# Reading a minibinder interface, mutation by mutation

The target, a PhnB-like domain-containing protein from Mycobacteriales: MSVTTFFWFDSQAEQAAATYVGLIPGSRVIDVTRNPDGSAFIVTLELDGHPVTFMNGGPGHPQTDAASLQIVVDTQEEVDRLWDALTDGGAPGPCGWLVDRYGMHWQVVPAALPTLLSGPGAPAVATALRTMTKIDLKALQDAAAHGNR

The starting binder, a 70-residue miniprotein: SENRREFRKVLKKSRKLFSKAKTDEEFAEAMEEAAKAARKLIKKVKDPEESERLKWMFFNALQSFLIFFQ

The predicted pose of the binder on its target:
Amino acid sequence: MSVTTFFWFDSQAEQAAATYVGLIPGSRVIDVTRNPDGSAFIVTLELDGHPVTFMNGGPGHPQTDAASLQIVVDTQEEVDRLWDALTDGGAPGPCGWLVDRYGMHWQVVPAALPTLLSGPGAPAVATALRTMTKIDLKALQDAAAHGNR
Amino acid sequence: SENRREFRKVLKKSRKLFSKAKTDEEFAEAMEEAAKAARKLIKKVKDPEESERLKWMFFNALQSFLIFFQ
Repeated sequence: MSVTTFFWFDSQAEQAAATYVGLIPGSRVIDVTRNPDGSAFIVTLELDGHPVTFMNGGPGHPQTDAASLQIVVDTQEEVDRLWDALTDGGAPGPCGWLVDRYGMHWQVVPAALPTLLSGPGAPAVATALRTMTKIDLKALQDAAAHGNR
Repeated sequence: SENRREFRKVLKKSRKLFSKAKTDEEFAEAMEEAAKAARKLIKKVKDPEESERLKWMFFNALQSFLIFFQ
């Protein structure tokens, strides 16, 4: 028995896969099944060891924010790197959410965020977070310190 | 486990408070009460992995309210 995550793309599955494996350490494209004209049909890959399949199935099946990939990083440098790369040609959303140029929905989350939201100053942290698209960890830490007064 | 059941009750009560909040002040009050309750239960947990798991459960449970209220 195995479970994998499967996403429908209009036509850019190979480009999306290449982008993601280039951004996420421990990721790779496993195989590309092609149409007779040489275009990609099925792309199998791993994202940080998580098995994923993309298919170019044509238009009419857009992804929504009802499903997303949550990526957790330790530093603001990694938040910035992933955010900039994934929103290039896409759109930012609230609270670390985004949709990329291929229609994939992501959450870019600093690892310290759950601790800040359950710690002293949590109301100030939540208020600050509600104003953000890309999460700014220092701003949240500063909010926690001021709200803890 | 017993900690998981108590934590789920905290999340359920918190969701009720957030669903009633209409102002930034009411949201902040709901957040303060929820965070205090969650922190109390998280402090009881000795296992660092379980403590981290509870913090993530709390964060993920709050996301809809952070996004939904804009």

The site combines target strands bearing Gln70, Trp97, Gln107 and Val109 with a largely helical stretch from Leu113 to Arg130. The binder meets it with its second and third helices. All structures and binding outcomes here are computed predictions, not laboratory measurements.

Each trial mutates the baseline, the best binder so far.

## Trial 1

Q: Glu32→Asp + Phe59→Gln: keep or toss?

A: Toss; predicted binding worsens greatly. Asp32 preserves the contact with target Pro123. Phe59 lay against the target's Val109, Leu113, Pro114 and Leu117, whereas Gln59 misses Val109. A polar amide probably suits this hydrophobic patch poorly.

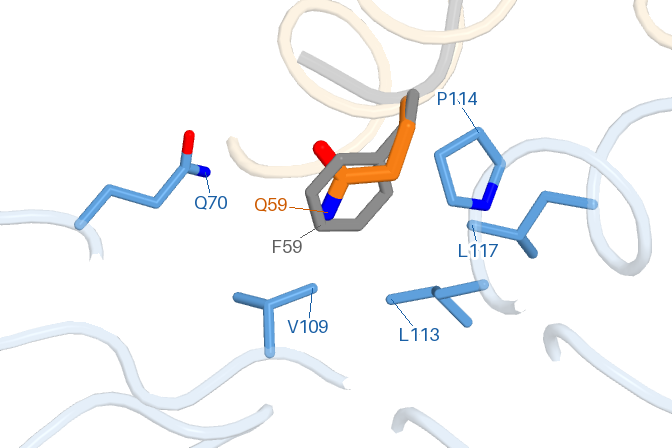
Phe59→Gln near Val109, Leu113, Pro114 and Leu117, with the old side chain gray, the new one orange and target residues blue. The close-ups each come from a single predicted structure, whose polar contacts are dashed; some don't hold up in repeat predictions, and the text doesn't count them.

## Trial 2

Q: Where does Ala28→Glu + Phe59→Tyr stand relative to the baseline?

A: Ahead, in the prediction, and it becomes the baseline. Ala28 only grazed target Pro123; the longer Glu28 rests against it and hydrogen-bonds to target Thr127. Tyr59 retains an aromatic ring and phenylalanine's partners. Either mutation could supply the gain.

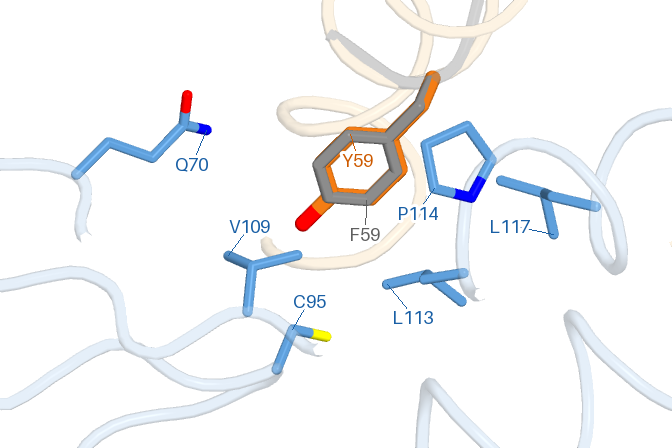
Phe59→Tyr with target Val109, Leu113, Pro114 and Leu117.

## Trial 3

Q: Before we order Ile42→Val + Phe58→Leu, does it hurt binding?

A: Yes, predicted binding suffers badly. Position 42 skims target Ser118 either way. Phe58 covered target Leu117 and Ser118, but Leu58 merely brushes the serine. The binder's Asp24 salt bridge to target Arg130 and Glu28 bond to Thr127 also vanish, suggesting that the smaller side chains unsettle helix 2.

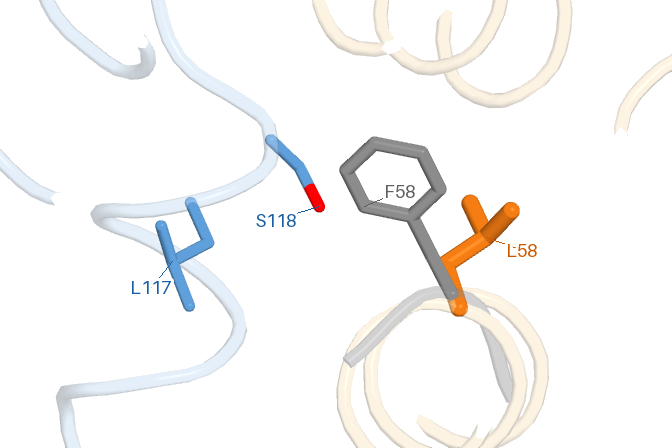
Phe58→Leu beside target Leu117 and Ser118.

## Trial 4

Q: How does Tyr59→Trp + Leu66→Ile affect the favourability of binding?

A: It goes down in the model, so the baseline stays. Trp59 reaches target Leu129 but gives up Val109. Ile66 keeps target Ala126 and adds Leu117 and Leu129. More contact evidently need not mean a better fit.

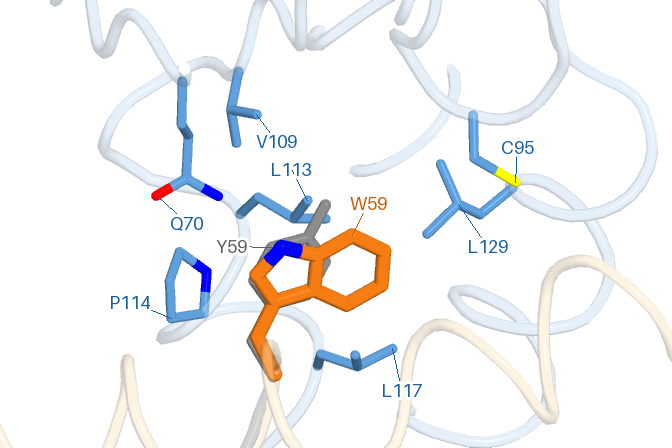
Tyr59→Trp with target Val109, Leu117 and Leu129.

## Trial 5

Q: How does Arg39→Tyr + Leu66→Phe fare?

A: About equally, by prediction, and the baseline stands. Arg39 hydrogen-bonded to the target backbone at Ser118 and Gly119; Tyr39 hardly reaches Ser118. Phe66 extends from target Ala126 to Leu117 and Leu129. The effects may cancel, or both may be small.

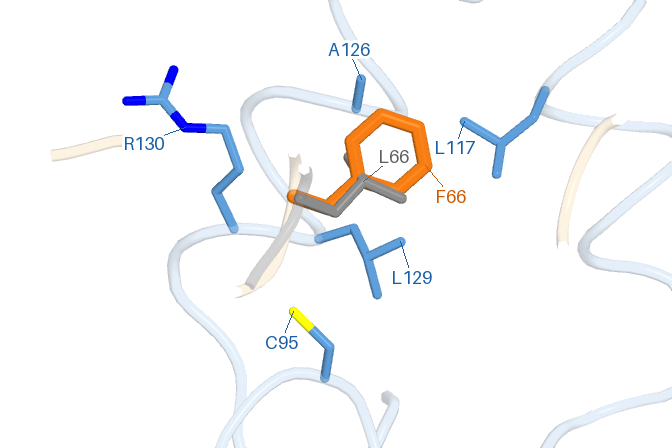
Leu66→Phe with target Leu117, Ala126 and Leu129.

## Trial 6

Q: What is the net effect of Phe27→Tyr + Trp56→Ser?

A: A large predicted loss. Trp56 spanned target Val72, Val109 and Pro114, a nonpolar surface that little serine cannot cover. Tyr27 loosens phenylalanine's contact with target Arg130, and the binder's Asp24, Glu28 and Lys55 lose their polar links. Both mutations are plausible causes.

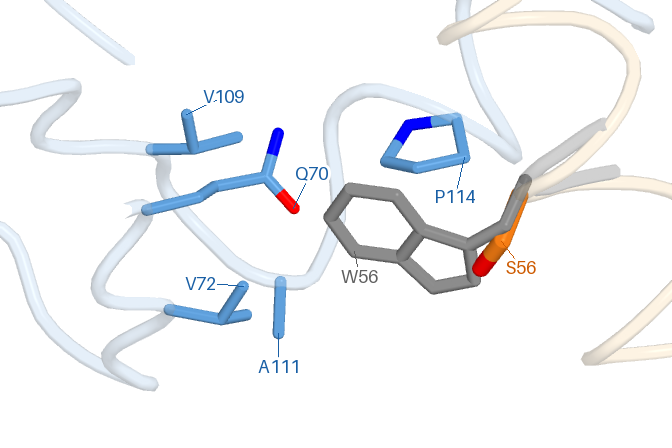
Trp56→Ser facing target Val72, Val109 and Pro114.

## Trial 7

Q: Met57→Thr + Ile67→Met: keep or toss?

A: Either would do; predicted binding barely moves, and the baseline stays. Position 57 has no lasting target contact before or after. Flexible, hydrophobic Met67 takes over isoleucine's place against target Pro94, Cys95 and Trp97.

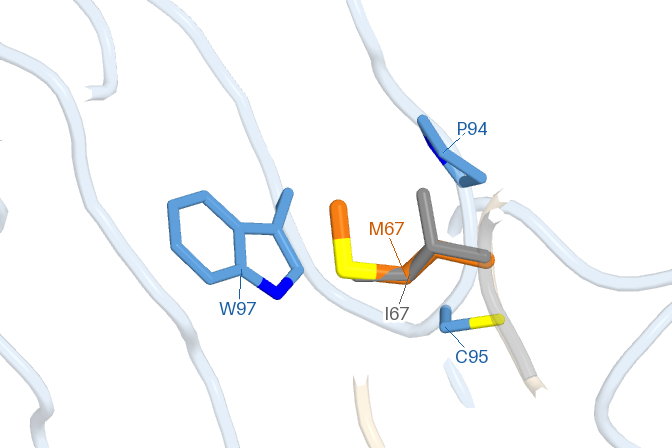
Ile67→Met against target Pro94, Cys95 and Trp97.

## Trial 8

Q: Where does Glu32→Gly + Ala38→Met stand against the baseline?

A: Ahead, as modelled, so both mutations carry forward. Gly32 nearly relinquishes target Pro123, while Met38 just reaches target Ser118, with which alanine had no steady contact.

Binder Trp56 gains target Ala111, and binder Arg39 trades its hydrogen bond to Ser118 for packing. Binder Lys55 loses its bond to Thr115, and Phe58 eases off Leu117. These mixed changes do not clearly explain the gain.

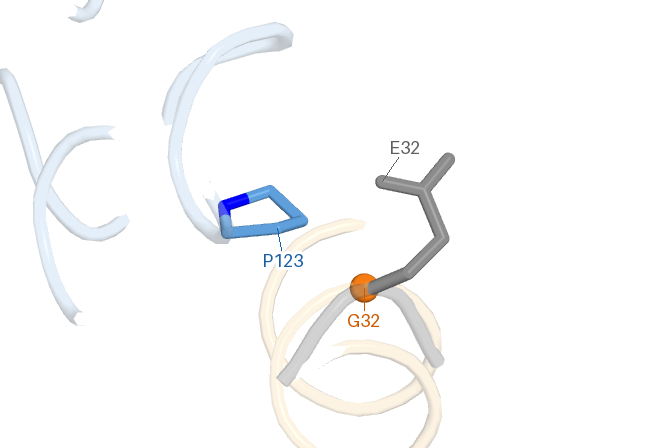
Glu32→Gly beside target Pro123.

## Trial 9

Q: Would ordering Tyr59→Trp + Ile67→Met cost us binding?

A: Yes, a great deal in the prediction. Trp59 again exchanges target Val109 for Leu129, and Met67 slips off target Pro94. Since Met67 was tolerated in trial 7, tryptophan is the likelier cause.

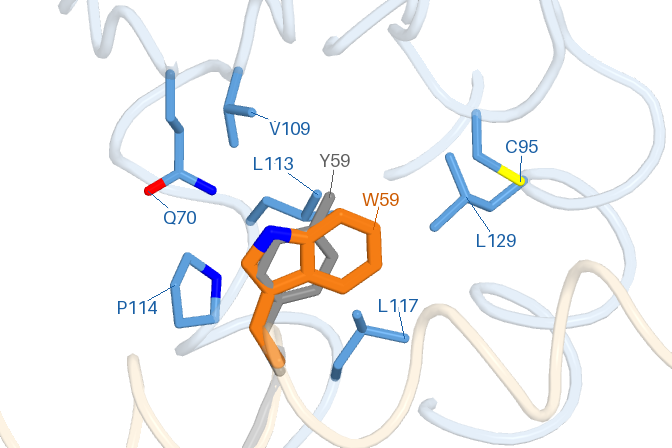
Tyr59→Trp among target Val109, Pro114 and Leu129.

## Trial 10

Q: What does Met31→Ile + Tyr59→Trp do to the favourability of binding?

A: The computed favourability falls steeply. Shorter, branched Ile31 holds target Ala122, Pro123 and Ala126 but loses Leu117. Trp59 leaves target Val109, and binder Lys55 comes away from Thr115. Perhaps the bulky indole cannot sit where tyrosine does.

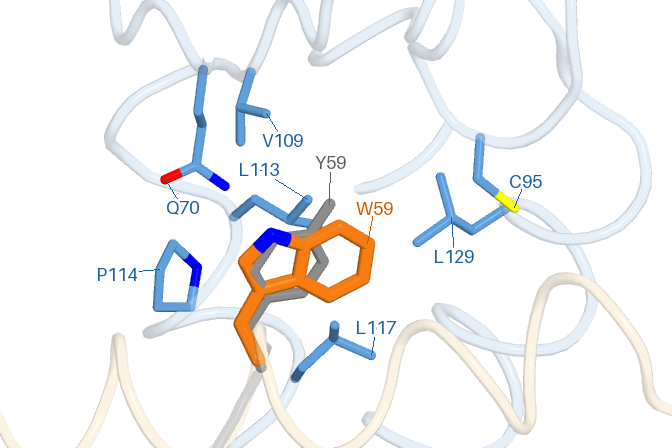
Tyr59→Trp with target Val109, Leu113 and Leu129.

## Trial 11

Q: How does Ile42→Leu + Tyr59→Trp compare with the baseline?

A: It is predicted to fare far worse. Leu42 makes only a faint new contact with target Ser118, which binder Ala35 loses. Trp59 again misses target Val109. Binder Lys55 regains its hydrogen bond to Thr115 without rescuing the design.

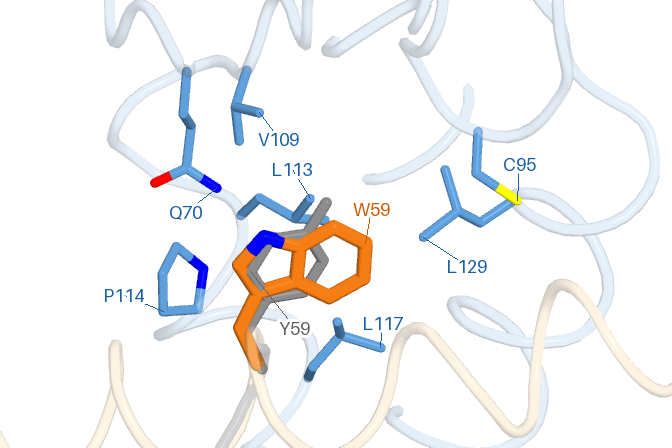
Tyr59→Trp near target Val109, Leu117 and Leu129.

## Trial 12

Q: What is the net effect of Met31→Ile + Ile67→Met?

A: Essentially none is predicted, and the baseline remains. Ile31 gives up target Leu117 and Met67 gives up target Pro94, yet both keep their other partners. Each accompanied Trp59 in a large loss, so their tolerance here points toward the tryptophan.

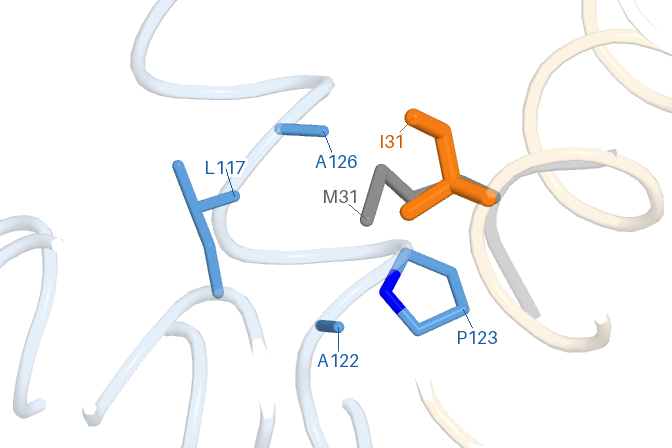
Met31→Ile with target Leu117, Ala122, Pro123 and Ala126.

## Trial 13

Q: Lys13→Arg + Tyr59→Trp: keep or toss?

A: Toss; modelled binding is much weaker. Position 13, in helix 1, stays positively charged and makes no steady target contact. Trp59 repeats its shift from target Val109 toward Leu129. With so mild a companion, it probably accounts for the loss.

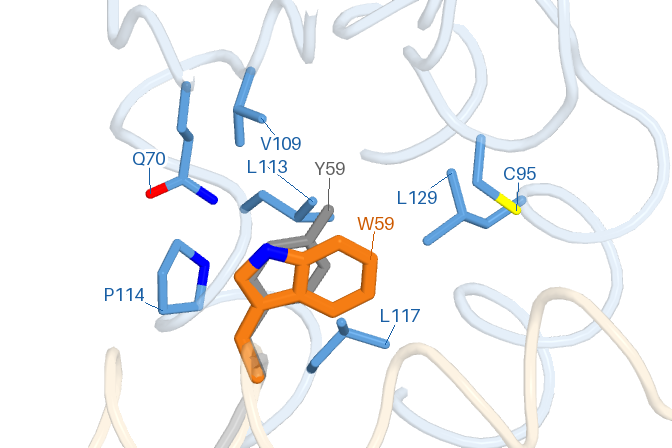
Tyr59→Trp alongside target Val109, Pro114 and Leu129.

## Trial 14

Q: Where does Lys55→Ala + Leu66→Tyr stand?

A: Behind the baseline, by prediction. Lysine's long chain lay along target Pro114 and Thr115; alanine scarcely meets Pro114. Tyr66 keeps target Leu129 but loses Ala126. Phe66 was tolerated earlier, so the added hydroxyl may fit poorly, though the shortening at 55 could equally be responsible.

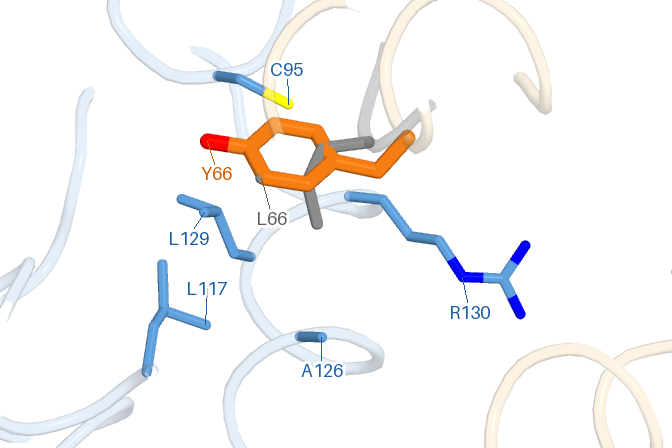
Leu66→Tyr beside target Ala126 and Leu129.

## Trial 15

Q: If we order Leu66→Ile + Ile67→Met, does binding suffer?

A: No, it is predicted to be about neutral, and the baseline holds. Ile66 adds target Leu117 and Arg130 to Ala126 and Leu129. Met67 keeps target Cys95 and Trp97 but drops Pro94. This end of helix 3 seems to accept several hydrophobic shapes.

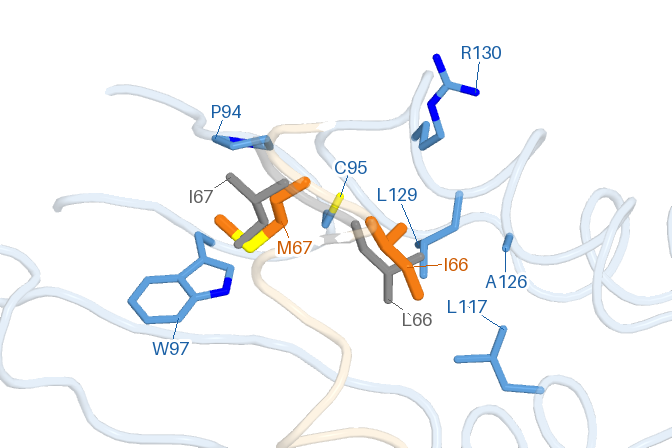
Leu66→Ile and Ile67→Met with target Pro94, Cys95, Trp97, Leu117, Ala126, Leu129 and Arg130.

## Trial 16

Q: How does the favourability of binding respond to Phe58→Ser + Tyr59→Trp?

A: It drops sharply in the model. Ser58 loses phenylalanine's light touch on target Leu117 and Ser118, and Trp59 forfeits Val109. Binder Met31 and Lys55 also shed contacts. Given tryptophan's history, serine's share is unclear.

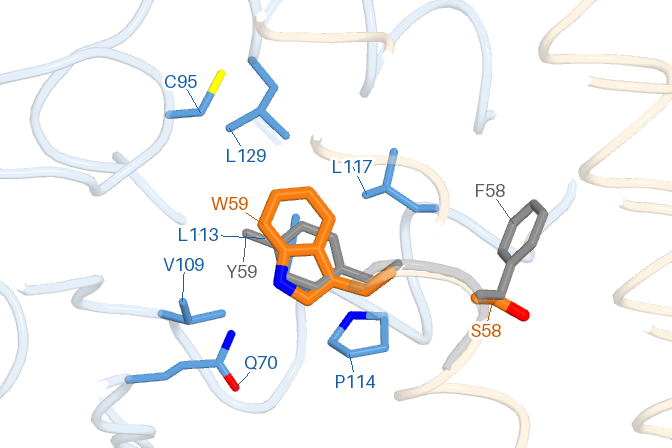
Phe58→Ser and Tyr59→Trp near target Val109, Leu117 and Leu129.

## Trial 17

Q: How does Glu52→Tyr + Tyr59→Leu fare?

A: Far worse, the prediction says. Glu52 skimmed target Ala111 and Thr115; Tyr52 hydrogen-bonds to the Ala111 backbone, while binder Trp56 loses that residue. Leu59 keeps target Leu113, Pro114 and Leu117 but misses Val109, suggesting that hydrophobicity without the matching shape is insufficient.

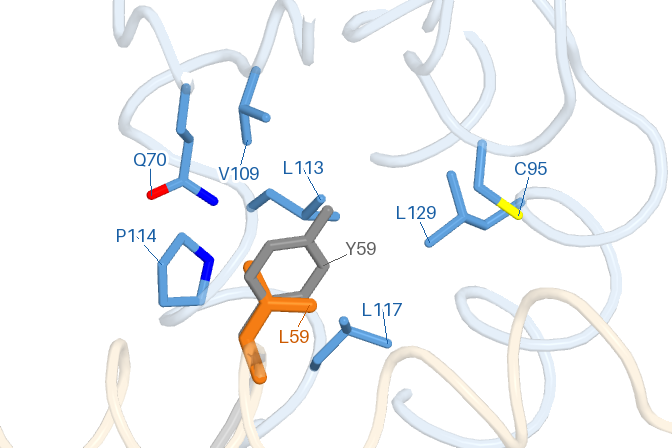
Tyr59→Leu with target Val109, Leu113, Pro114 and Leu117.

## Trial 18

Q: What is the net effect of Tyr59→Leu + Gln63→Arg?

A: A large loss in computed binding. Leu59 again falls short of target Val109. Gln63, whose amide can both donate and accept, hydrogen-bonded to target Trp97 and Gln107. Arg63 only leans on Trp97. Either loss could matter.

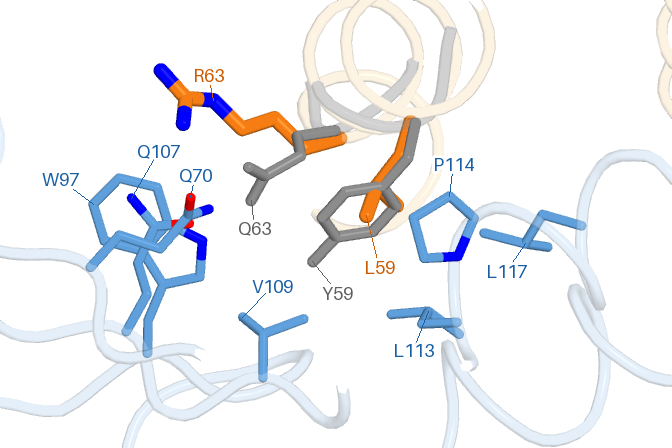
Tyr59→Leu and Gln63→Arg with target Trp97, Gln107 and Val109.

## Trial 19

Q: Phe58→Ile + Ile67→Leu: keep or toss?

A: Toss; predicted binding worsens greatly. Leu67 preserves the contacts with target Pro94, Cys95 and Trp97, while Ile58 loses its slight reach to Leu117 and Ser118. In binder helix 2, Glu28, Ala35 and Arg39 all lose some packing. Phe58 may brace that helix, though this pair cannot prove it.

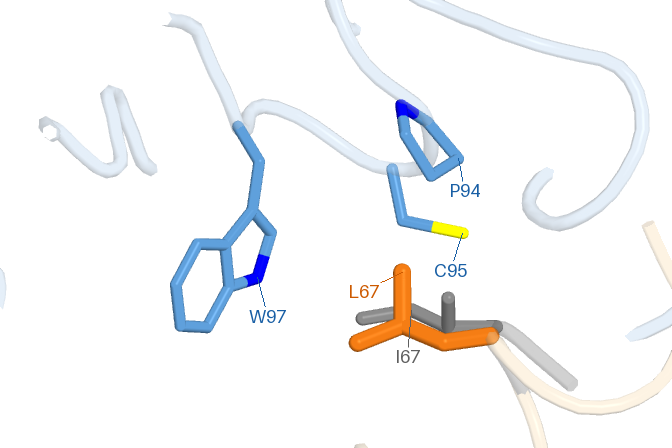
Ile67→Leu against target Pro94, Cys95 and Trp97.

## The resulting design

The best design comes from trial 8. It carries Ala28→Glu + Glu32→Gly + Ala38→Met + Phe59→Tyr and is predicted to bind better than the start, with a confidently modelled interface.

Its sequence: SENRREFRKVLKKSRKLFSKAKTDEEFEEAMGEAAKAMRKLIKKVKDPEESERLKWMFYNALQSFLIFFQ

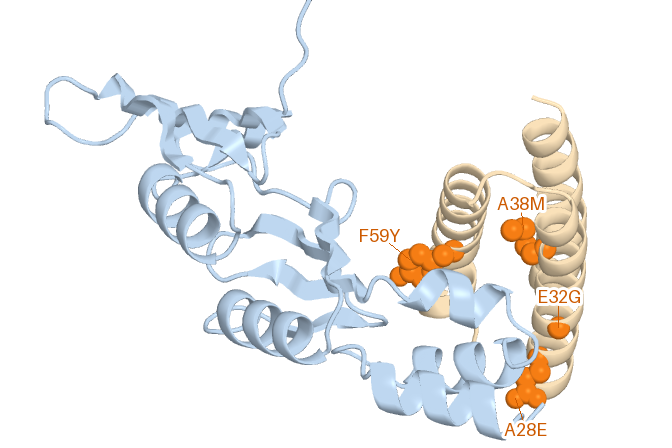
The whole final complex, with the target pale blue, the binder pale orange and side chains that differ from the start as orange spheres.

## What this target wants

The predictions favor tyrosine or phenylalanine at binder position 59, covering target Val109, Leu113, Pro114 and Leu117. Every variant with glutamine, leucine or tryptophan there lost Val109 and fared worse. They also favor keeping Trp56 over target Val72 and Val109, and Phe58 despite its light contact. All mutations came in pairs, so these assignments are inferences.

Around that core, the favored design has Gln63 hydrogen-bonding to target Trp97 and Gln107, and Glu28 to Thr127. Phe27 and Lys55 lie against target Arg130 and Pro114 respectively. Asp24 pairs with target Arg130 and Asn60 bonds to Gln70, though neither was varied. Gly32 and Met38 help as a pair, for unclear reasons.

Binder positions 31, 66 and 67 appear more forgiving, accepting methionine or isoleucine at 31 and 67, and leucine, isoleucine or phenylalanine at 66. The predictions argue against shrinking positions 55, 56 or 58, placing arginine at 63 or tyrosine at 66, and above all trading the Val109 contact at position 59 for extra contact elsewhere.